# Sequence changes in a nanobody directed at a Haladaptatus Hsp20 protein

The target surface covered by the binder consisted mostly of β-strands, with adjoining loops and a little helix, and carried a mix of charged, polar and hydrophobic side chains. It belonged to an Hsp20/alpha crystallin family protein from an unclassified Haladaptatus. All structures and binding outcomes described here were predicted computationally, not measured.

Target sequence: MNKSRSDTDLHVARYEYESGWVVAVDLLELAIDTEYVTVDYLEEEAVIGIDTPTLKTEIDLTLPEQEAEHRFNNGVLVIKNVT

Starting nanobody (VHH) sequence: QVQLVESGGGLVQAGDSLRLSCAASGRTFSSHSMGWFRQALGKEREFVAVITRRFGSTYYTDSVKGRFTISRDNAKNTVYLQMNSLKPEDTAVYYCARLSGVTVLDGNLAVEADYWGQGTQVTVSS

Predicted structure:
Amino acid sequence: MNKSRSDTDLHVARYEYESGWVVAVDLLELAIDTEYVTVDYLEEEAVIGIDTPTLKTEIDLTLPEQEAEHRFNNGVLVIKNVT
Amino acid sequence: QVQLVESGGGLVQAGDSLRLSCAASGRTFSSHSMGWFRQALGKEREFVAVITRRFGSTYYTDSVKGRFTISRDNAKNTVYLQMNSLKPEDTAVYYCARLSGVTVLDGNLAVEADYWGQGTQVTVSS
């Protein structure tokens, strides 16, 4: 047994295009303000942090490239290549 | 590639202390969440301790709280488990793991591991 998992799984979708890529993190089911969400970039990863009084989460997401940017769109965290 | 190598296990008496070390190699060791797990003979592997990447917060299974301490030294790419006041029920193979996810919800910890060490045996005699 090499893992344990909670009810708070994050839904992540990955898309690749000729002109770039997107990693989308669906935060809608958590019903949290994006002010509680942090995104840090380290090498080819994004570290997603959520830090509320009842939920603390750290998730590492592998990215296609080191350079990335993000924005929030209606409860979805959108991480993409830099233009 | 990540490789994790545990060391420091052995045979000790109840009440003794041991410090386990987990040396990591590979590109992405520093700043990852790390954990210690253990598996006693005939039982499922269980969580022991976690140290988080981002905040350095520590979490422990109830049976070891106050006795075990997880720590890390990023300069040496090493995570430690200091085990004090050892009991026979602490006897197990101890595994180091790199974690790809750590969640605490209403005090309940859930973790996802992506790399495991080979384990080091700890035996505590009464």

Residues were numbered sequentially along each chain, not by an antibody scheme. All changes lay in the binder's three binding loops, CDR1 to CDR3. Each variant was built on the best design so far, called the current lead, and compared with it. The first lead was the starting design, which had no reliable placement on the target.

(1) R53Y/D106N/A110P/E112D altered CDR2 and CDR3, at positions with no assignable contacts. Computed against the starting design, the result was negative for binding, and the changes were dropped. The variant also lacked a reliable pose, so no contacts explained the decline.

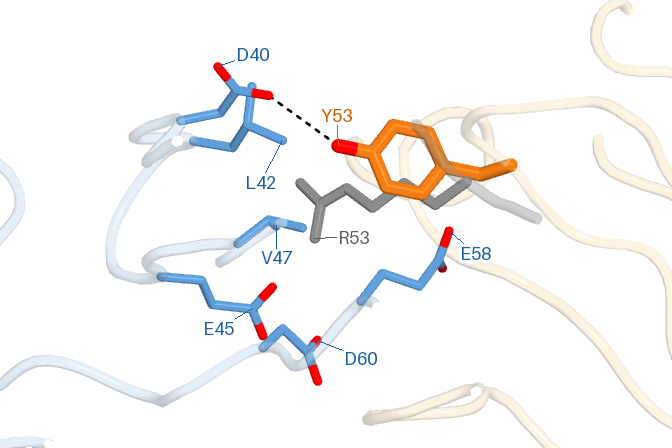
R53Y is shown with the old side chain in gray, the new one in orange, and target residues including Asp40, Leu42 and Val47 in blue. Each close-up shows one of several predicted models, with close polar atoms joined by dashes; the text goes by what most predictions agree on, which may be fewer bonds.

(2) Y59S/S100A removed an aromatic ring from CDR2 and a hydroxyl from CDR3, neither with a known partner. The prediction marked the pair a loser for binding, and the starting design stayed. Placement remained uncertain, leaving the cause unknown.

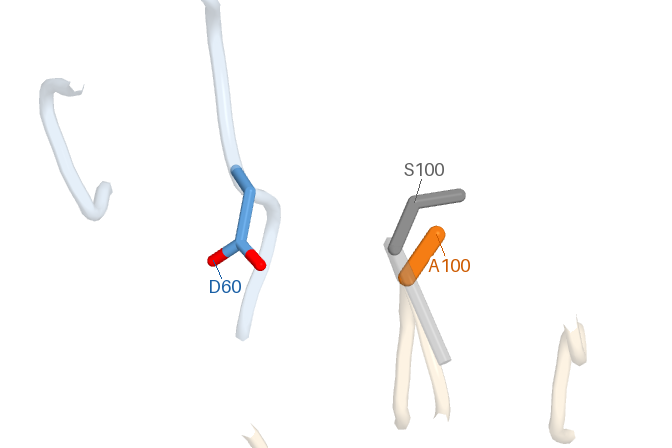
S100A is shown with target Asp60.

(3) R54I/D106F replaced charged residues in CDR2 and CDR3, again without defined contacts, with hydrophobic ones. In the model, the variant looked like a far better binder, and it became the current lead. A defined pose emerged, in which Ile54 rested against target Thr38, Asp40, Val47 and Glu58 and made a backbone hydrogen bond to Glu58. Phe106 lay against target Thr54 and paired with its backbone. Isoleucine plausibly suited the partly nonpolar patch better than arginine, although neither change was tested alone.

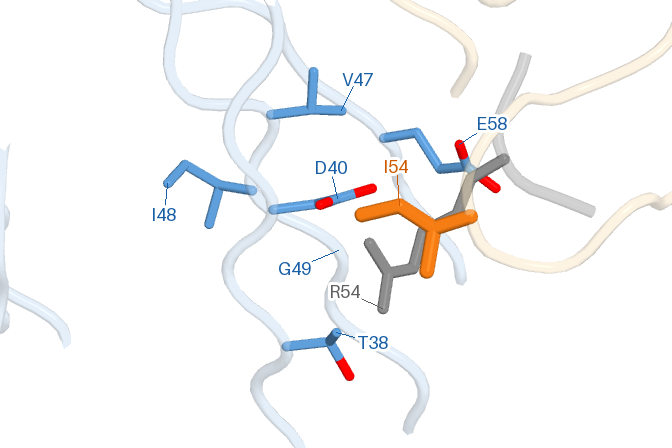
R54I is shown with target Thr38, Asp40, Val47 and Glu58.

(4) In R27E/H32Y/T52Y/L109I, Arg27 had grazed target Glu43, and His32 had touched target Leu42 while hydrogen-bonding to Asp60. Thr52 had hydrogen-bonded to target Glu58, and Leu109 had no consistent partner. Following these changes, the nanobody was predicted to bind far less tightly than the current lead, which was kept. No reliable pose remained, perhaps because the tyrosines were too bulky to preserve those hydrogen bonds.

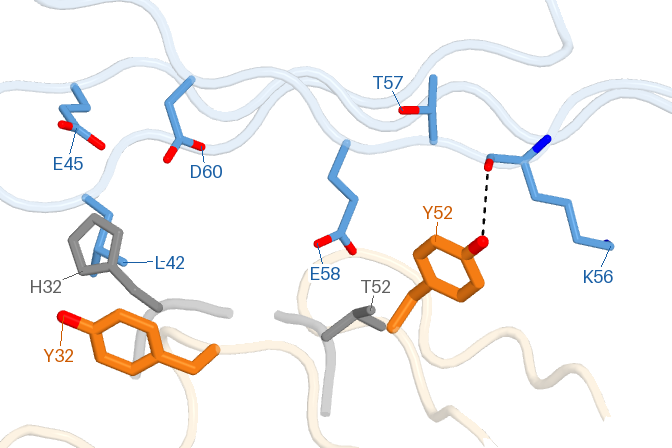
T52Y and H32Y are shown with target Leu42, Glu58 and Asp60.

(5) S100G/L105V changed Ser100, which had paired backbones with target Asp60, and Leu105, which had leaned on target Thr8 and Leu55. The computed effect on binding was strongly negative relative to the current lead, and the variant was discarded. It could not be placed with confidence. Glycine may have loosened the paired backbone, or valine may have fallen short of the surface.

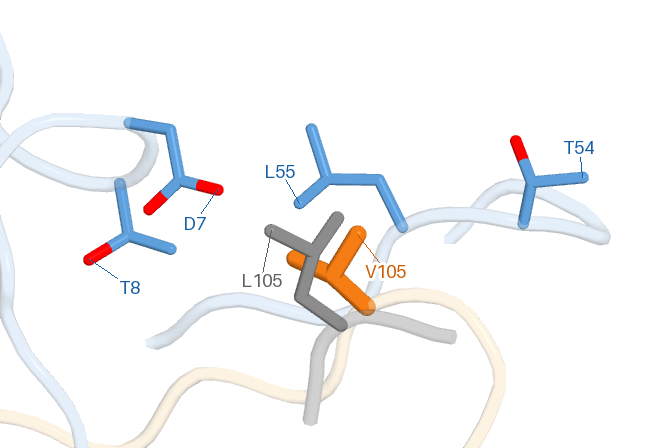
L105V is shown with target Thr8, Thr54 and Leu55.

(6) S33P/V104A replaced Ser33, in slight contact with target Glu58, and Val104, whose backbone bonded to that of target Lys56. The pair was a heavy loser in predicted binding and was not kept. The pose became uncertain. Proline could have distorted CDR1, while alanine favors an extended strand less than valine does.

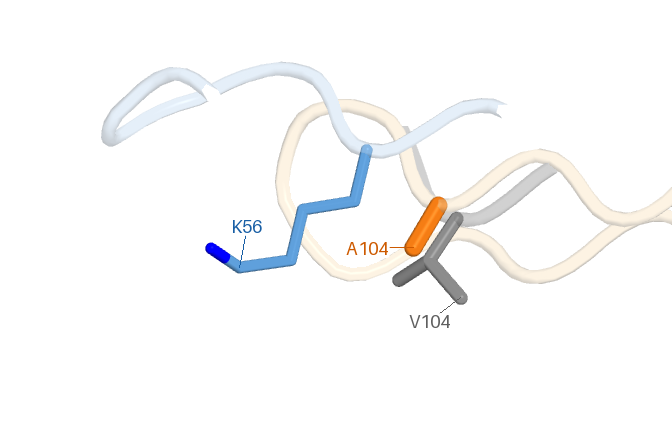
V104A is shown with target Lys56.

(7) R27Y/I54V/Y59F/L105Q altered Arg27 and Tyr59, which had brushed target Glu43 and Lys56, respectively. It also altered Ile54, on the patch around target Val47, and Leu105, on target Thr8 and Leu55. The modelled variant looked like a far worse binder than the current lead and was set aside. It had no dependable pose. Shortening residue 54 may have cost packing, but its share could not be separated.

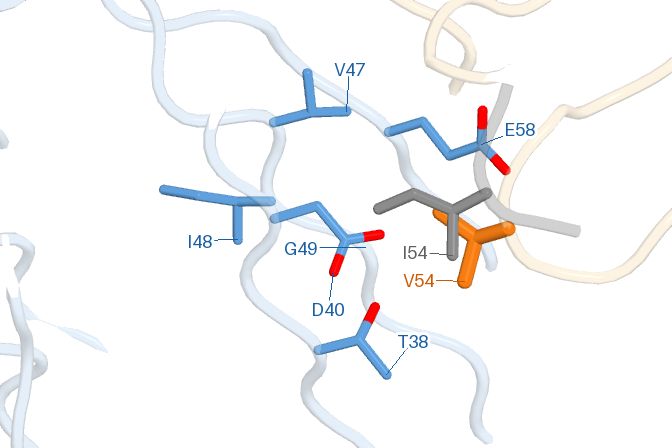
I54V is shown with target Thr38, Asp40, Val47 and Glu58.

(8) V111L/A113P changed CDR3 residues that had no persistent contact with the target. With both changes, the nanobody was expected to bind more tightly, and it became the current lead. Neither new residue engaged the target, but binder Asp114 no longer sat close to target Asp60. The pair may have acted indirectly, reshaping the loop and easing repulsion between these carboxylates.

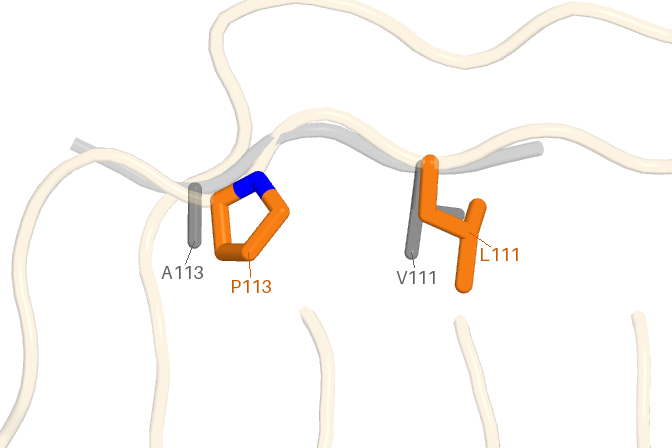
A113P and V111L are shown, with no target residue near enough to draw.

(9) H32Y/S100K replaced His32, which had contacted target Leu42 and Asp60, and Ser100, the backbone partner of that same aspartate. Computed against the current lead, the pair was strongly negative for binding and was rejected. No trustworthy pose remained. Although lysine might have complemented the acid, the larger side chains possibly crowded this site.

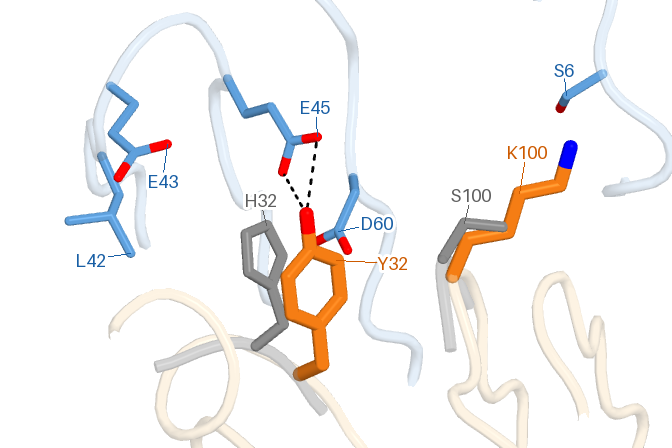
H32Y and S100K are shown with target Leu42, Glu45 and Asp60.

(10) In F55Y/R98K/V102M/V104L, Phe55 had covered target Gly49, Ile50, Asp51, Lys56 and Glu58, and Arg98 had formed a salt bridge with target Glu45. The valines had made backbone hydrogen bonds along target Lys56 to Glu58. The set was a predicted loser for binding by a wide margin, and the lead stood. Loss of a defined pose after such conservative changes suggested a close steric fit, without revealing where.

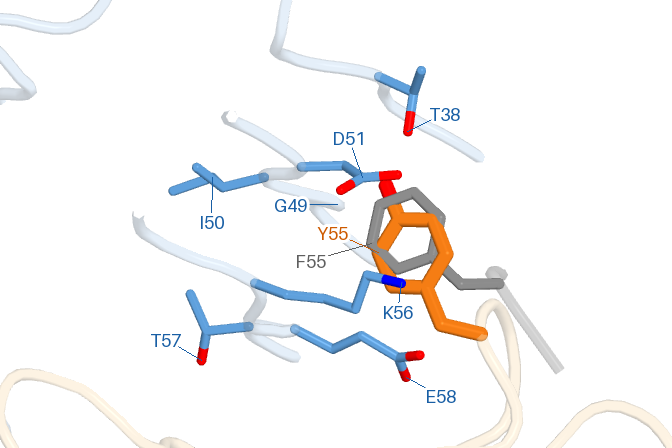
F55Y is shown with target Gly49, Ile50, Asp51, Lys56 and Glu58.

(11) S33N/V102P changed Ser33, at the fringe of target Glu58, and Val102, whose backbone bonded to target Thr57 and Glu58. In prediction, the variant looked like a much poorer binder than the current lead and was dropped. Its placement was unresolved. Proline lacks the amide hydrogen used in strand pairing, making V102P the likelier cause.

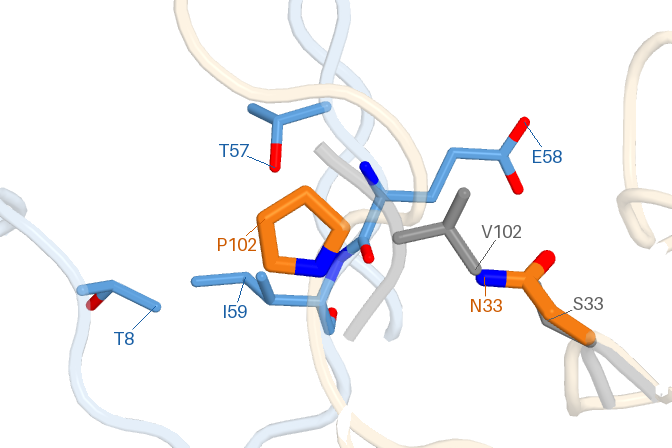
V102P and S33N are overlaid on the earlier design's pose, with target Thr57, Glu58 and Ile59.

(12) L99H/P113D replaced Leu99, which had only skimmed target Asp60, and Pro113, which had no stable contact. Following these changes, the nanobody was predicted to bind less tightly, so the current lead remained. His99 still skimmed Asp60 and Asp113 found no partner, but binder Asp114 again approached target Asp60. This supported the idea that Pro113 helped hold the like charges apart.

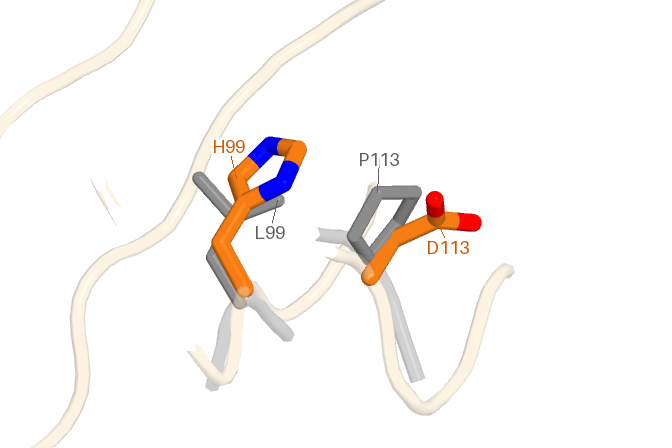
L99H and P113D are shown, with no target residue within drawing range.

(13) In S31G/T52I/I54F/E112P, Ser31 had touched target Leu42, and Thr52 had hydrogen-bonded to target Glu58. Ile54 had rested on target Thr38, Val47 and Glu58, while Glu112 had grazed target Ser6 and Asp7. The computed comparison with the current lead was strongly negative for binding, and nothing was retained. The pose was no longer reliable, possibly through loss of the Thr52 hydroxyl or crowding by Phe54.

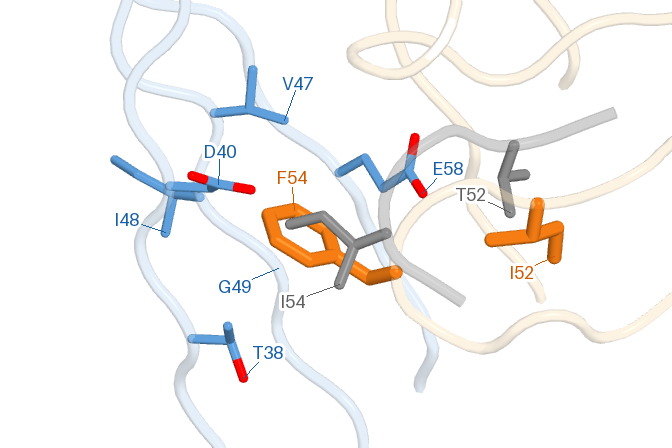
I54F and T52I are shown with target Thr38, Val47 and Glu58.

(14) In S33N/G101S/L105E/E112K, Leu105 had lain against target Leu55. The other contacts had been faint: Ser33 with target Glu58, Gly101 with target Glu58 and Ile59, and Glu112 with target Ser6 and Asp7. The prediction made this set a winner for binding, and it became the current lead. Asn33 hydrogen-bonded to the backbone of target Glu58, Ser101 settled against target Ile59, Glu105 stayed on target Leu55, and Lys112 formed a salt bridge with target Asp9. Elsewhere, binder His32 gained packing against target Glu45 and Asp60, binder Arg98 gained a salt bridge to Asp60, and binder Ser31 left target Leu42. Better polar and charge matching probably contributed, though no single change could be credited.

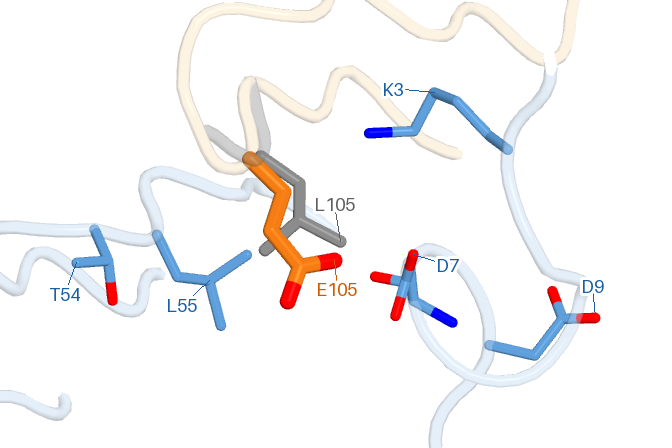
L105E is shown with target Lys3, Asp7, Asp9, Thr54 and Leu55.

(15) L99R/V104F changed Leu99, marginally in contact with target Asp60, and Val104, the backbone partner of target Lys56. The modelled variant looked like a far weaker binder than the current lead and was discarded. It lacked a credible pose. Every replacement of Val104 had accompanied such a loss, hinting that valine supported the pairing, but none had been made alone.

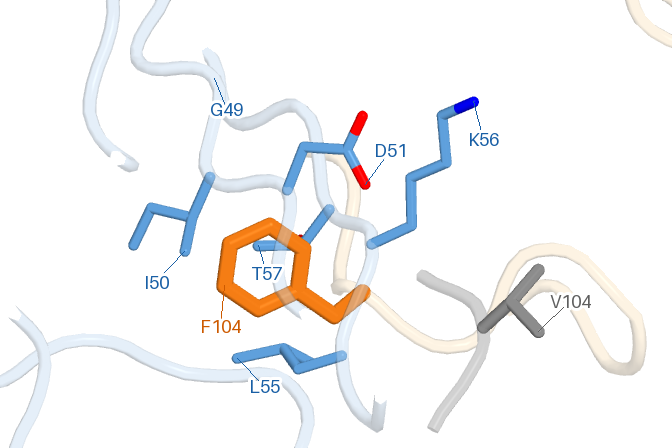
V104F is overlaid on the earlier design's pose, with target Leu55, Lys56 and Thr57.

(16) T28Y/V102Q replaced Thr28, which had rested on target Glu43, and Val102, bonded through its backbone to target Thr57 and Glu58. After these changes, binding was expected to be much less tight, and the current lead was kept. The variant could not be positioned reliably. Losing a β-branched, strand-favoring residue at 102 was one possible reason, consistent with the methionine and proline variants.

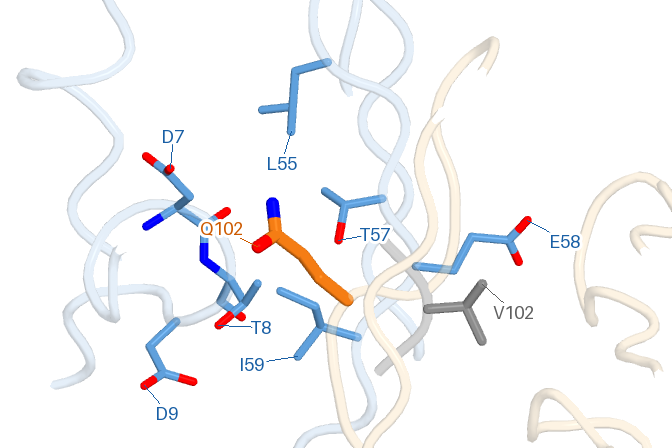
V102Q is overlaid on the earlier design's pose, with target Thr57, Glu58 and Ile59.

(17) R53Y/I54Y changed Arg53, which had formed a salt bridge with target Asp40 and lain across Leu42 and Val47, and Ile54, which had contacted target Thr38, Asp40, Val47, Ile48 and Glu58. Computed against the current lead, the pair was strongly negative for binding and was rejected. The pose and the backbone bonds to target Glu58 survived. Tyr53 hydrogen-bonded to target Asp40 and touched Val47, but Tyr54 packed only against target Thr38. Binder His32 lost its packing, while binder Ser31 regained target Leu42. The missing salt bridge and poorer fit probably both mattered.

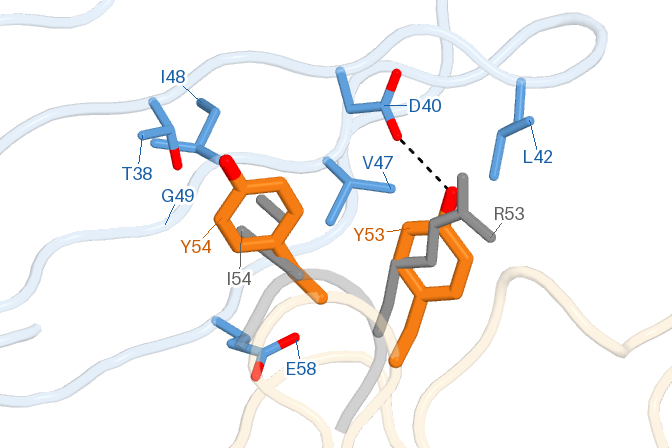
I54Y and R53Y are shown with target Thr38, Asp40, Leu42 and Val47.

(18) In R27A/N33Y/I54M/R98P, Arg27 had formed a salt bridge with target Glu43, as had Arg98 with target Glu45 and Asp60. Asn33 had bonded to target Glu58, and Ile54 had covered the patch around target Val47. The set was a heavy loser in predicted binding, leaving the current lead in place. No convincing pose remained, plausibly because charge pairs were removed and proline constrained the base of CDR3.

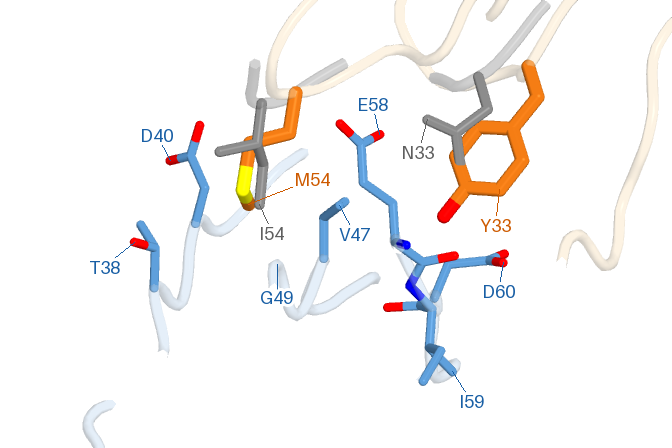
I54M and N33Y are shown with target Thr38, Val47, Glu58 and Asp60.

(19) H32R/R98Q changed His32, which had touched target Leu42 and hydrogen-bonded to Glu45 and Asp60, and Arg98, which had bridged the same acids. In the model, the variant looked like a worse binder than the current lead and was not adopted. Arg32 stayed on target Leu42 and formed salt bridges with Glu43 and Glu45, but Gln98 had no lasting contact, and binder Arg53 came away from target Leu42. The new charge pairs apparently did not compensate for the side-chain bonds lost at target Asp60.

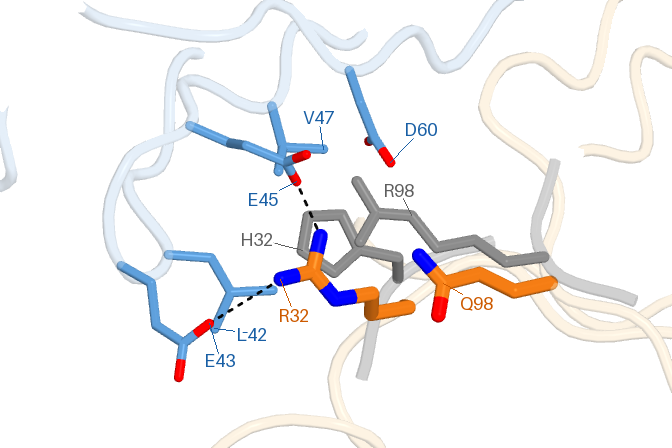
H32R and R98Q are shown with target Leu42, Glu43, Glu45 and Asp60.

The best design overall was variant 14, which carried S33N/R54I/G101S/L105E/D106F/V111L/E112K/A113P. It was predicted to bind far better than the starting design, with moderate confidence in the modelled interface.

Final sequence: QVQLVESGGGLVQAGDSLRLSCAASGRTFSSHNMGWFRQALGKEREFVAVITRIFGSTYYTDSVKGRFTISRDNAKNTVYLQMNSLKPEDTAVYYCARLSSVTVEFGNLALKPDYWGQGTQVTVSS

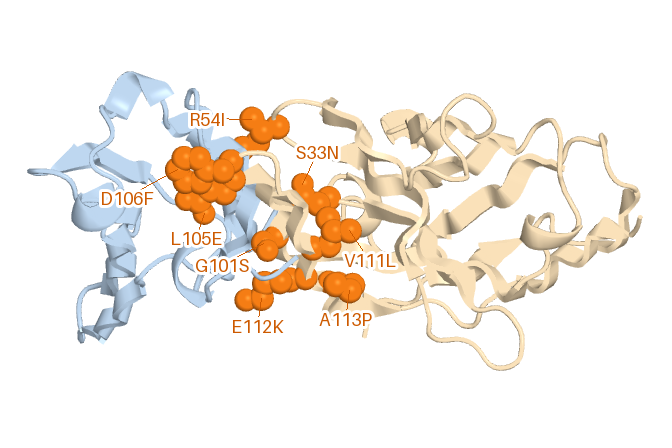
The whole final complex is shown with the target in pale blue, the binder in pale orange, and side chains that differ from the start as orange spheres.

Taken together, the predictions favored a CDR3 that ran as a strand alongside target Thr54 to Asp60, pairing through the backbones of binder Ser100, Val102, Val104 and Phe106. Serine at 100 and β-branched valines at 102 and 104 appeared to suit this arrangement. In CDR2, they favored a hydroxyl at 52 for target Glu58, isoleucine at 54 for the patch around target Thr38 and Val47, and phenylalanine at 55 over target Gly49 to Asp51.

Around this core, the predictions favored basic or hydrogen-bonding side chains facing the target's acids. Binder Arg27, Arg53 and Lys112 met target Glu43, Asp40 and Asp9, respectively. Binder His32 and Arg98 shared target Glu45 and Asp60, and binder Asn33 reached the backbone of target Glu58. Binder Leu111 and Pro113 seemed to help through loop shape.

Because every variant combined changes, these single-position preferences remained inferences. Within that limit, the predictions favored avoiding tyrosine at binder positions 32, 33 and 52 to 55, any replacement of Ile54, Val102 or Val104, loss of Arg53 or Arg98, and loop shapes that brought binder Asp114 close to target Asp60.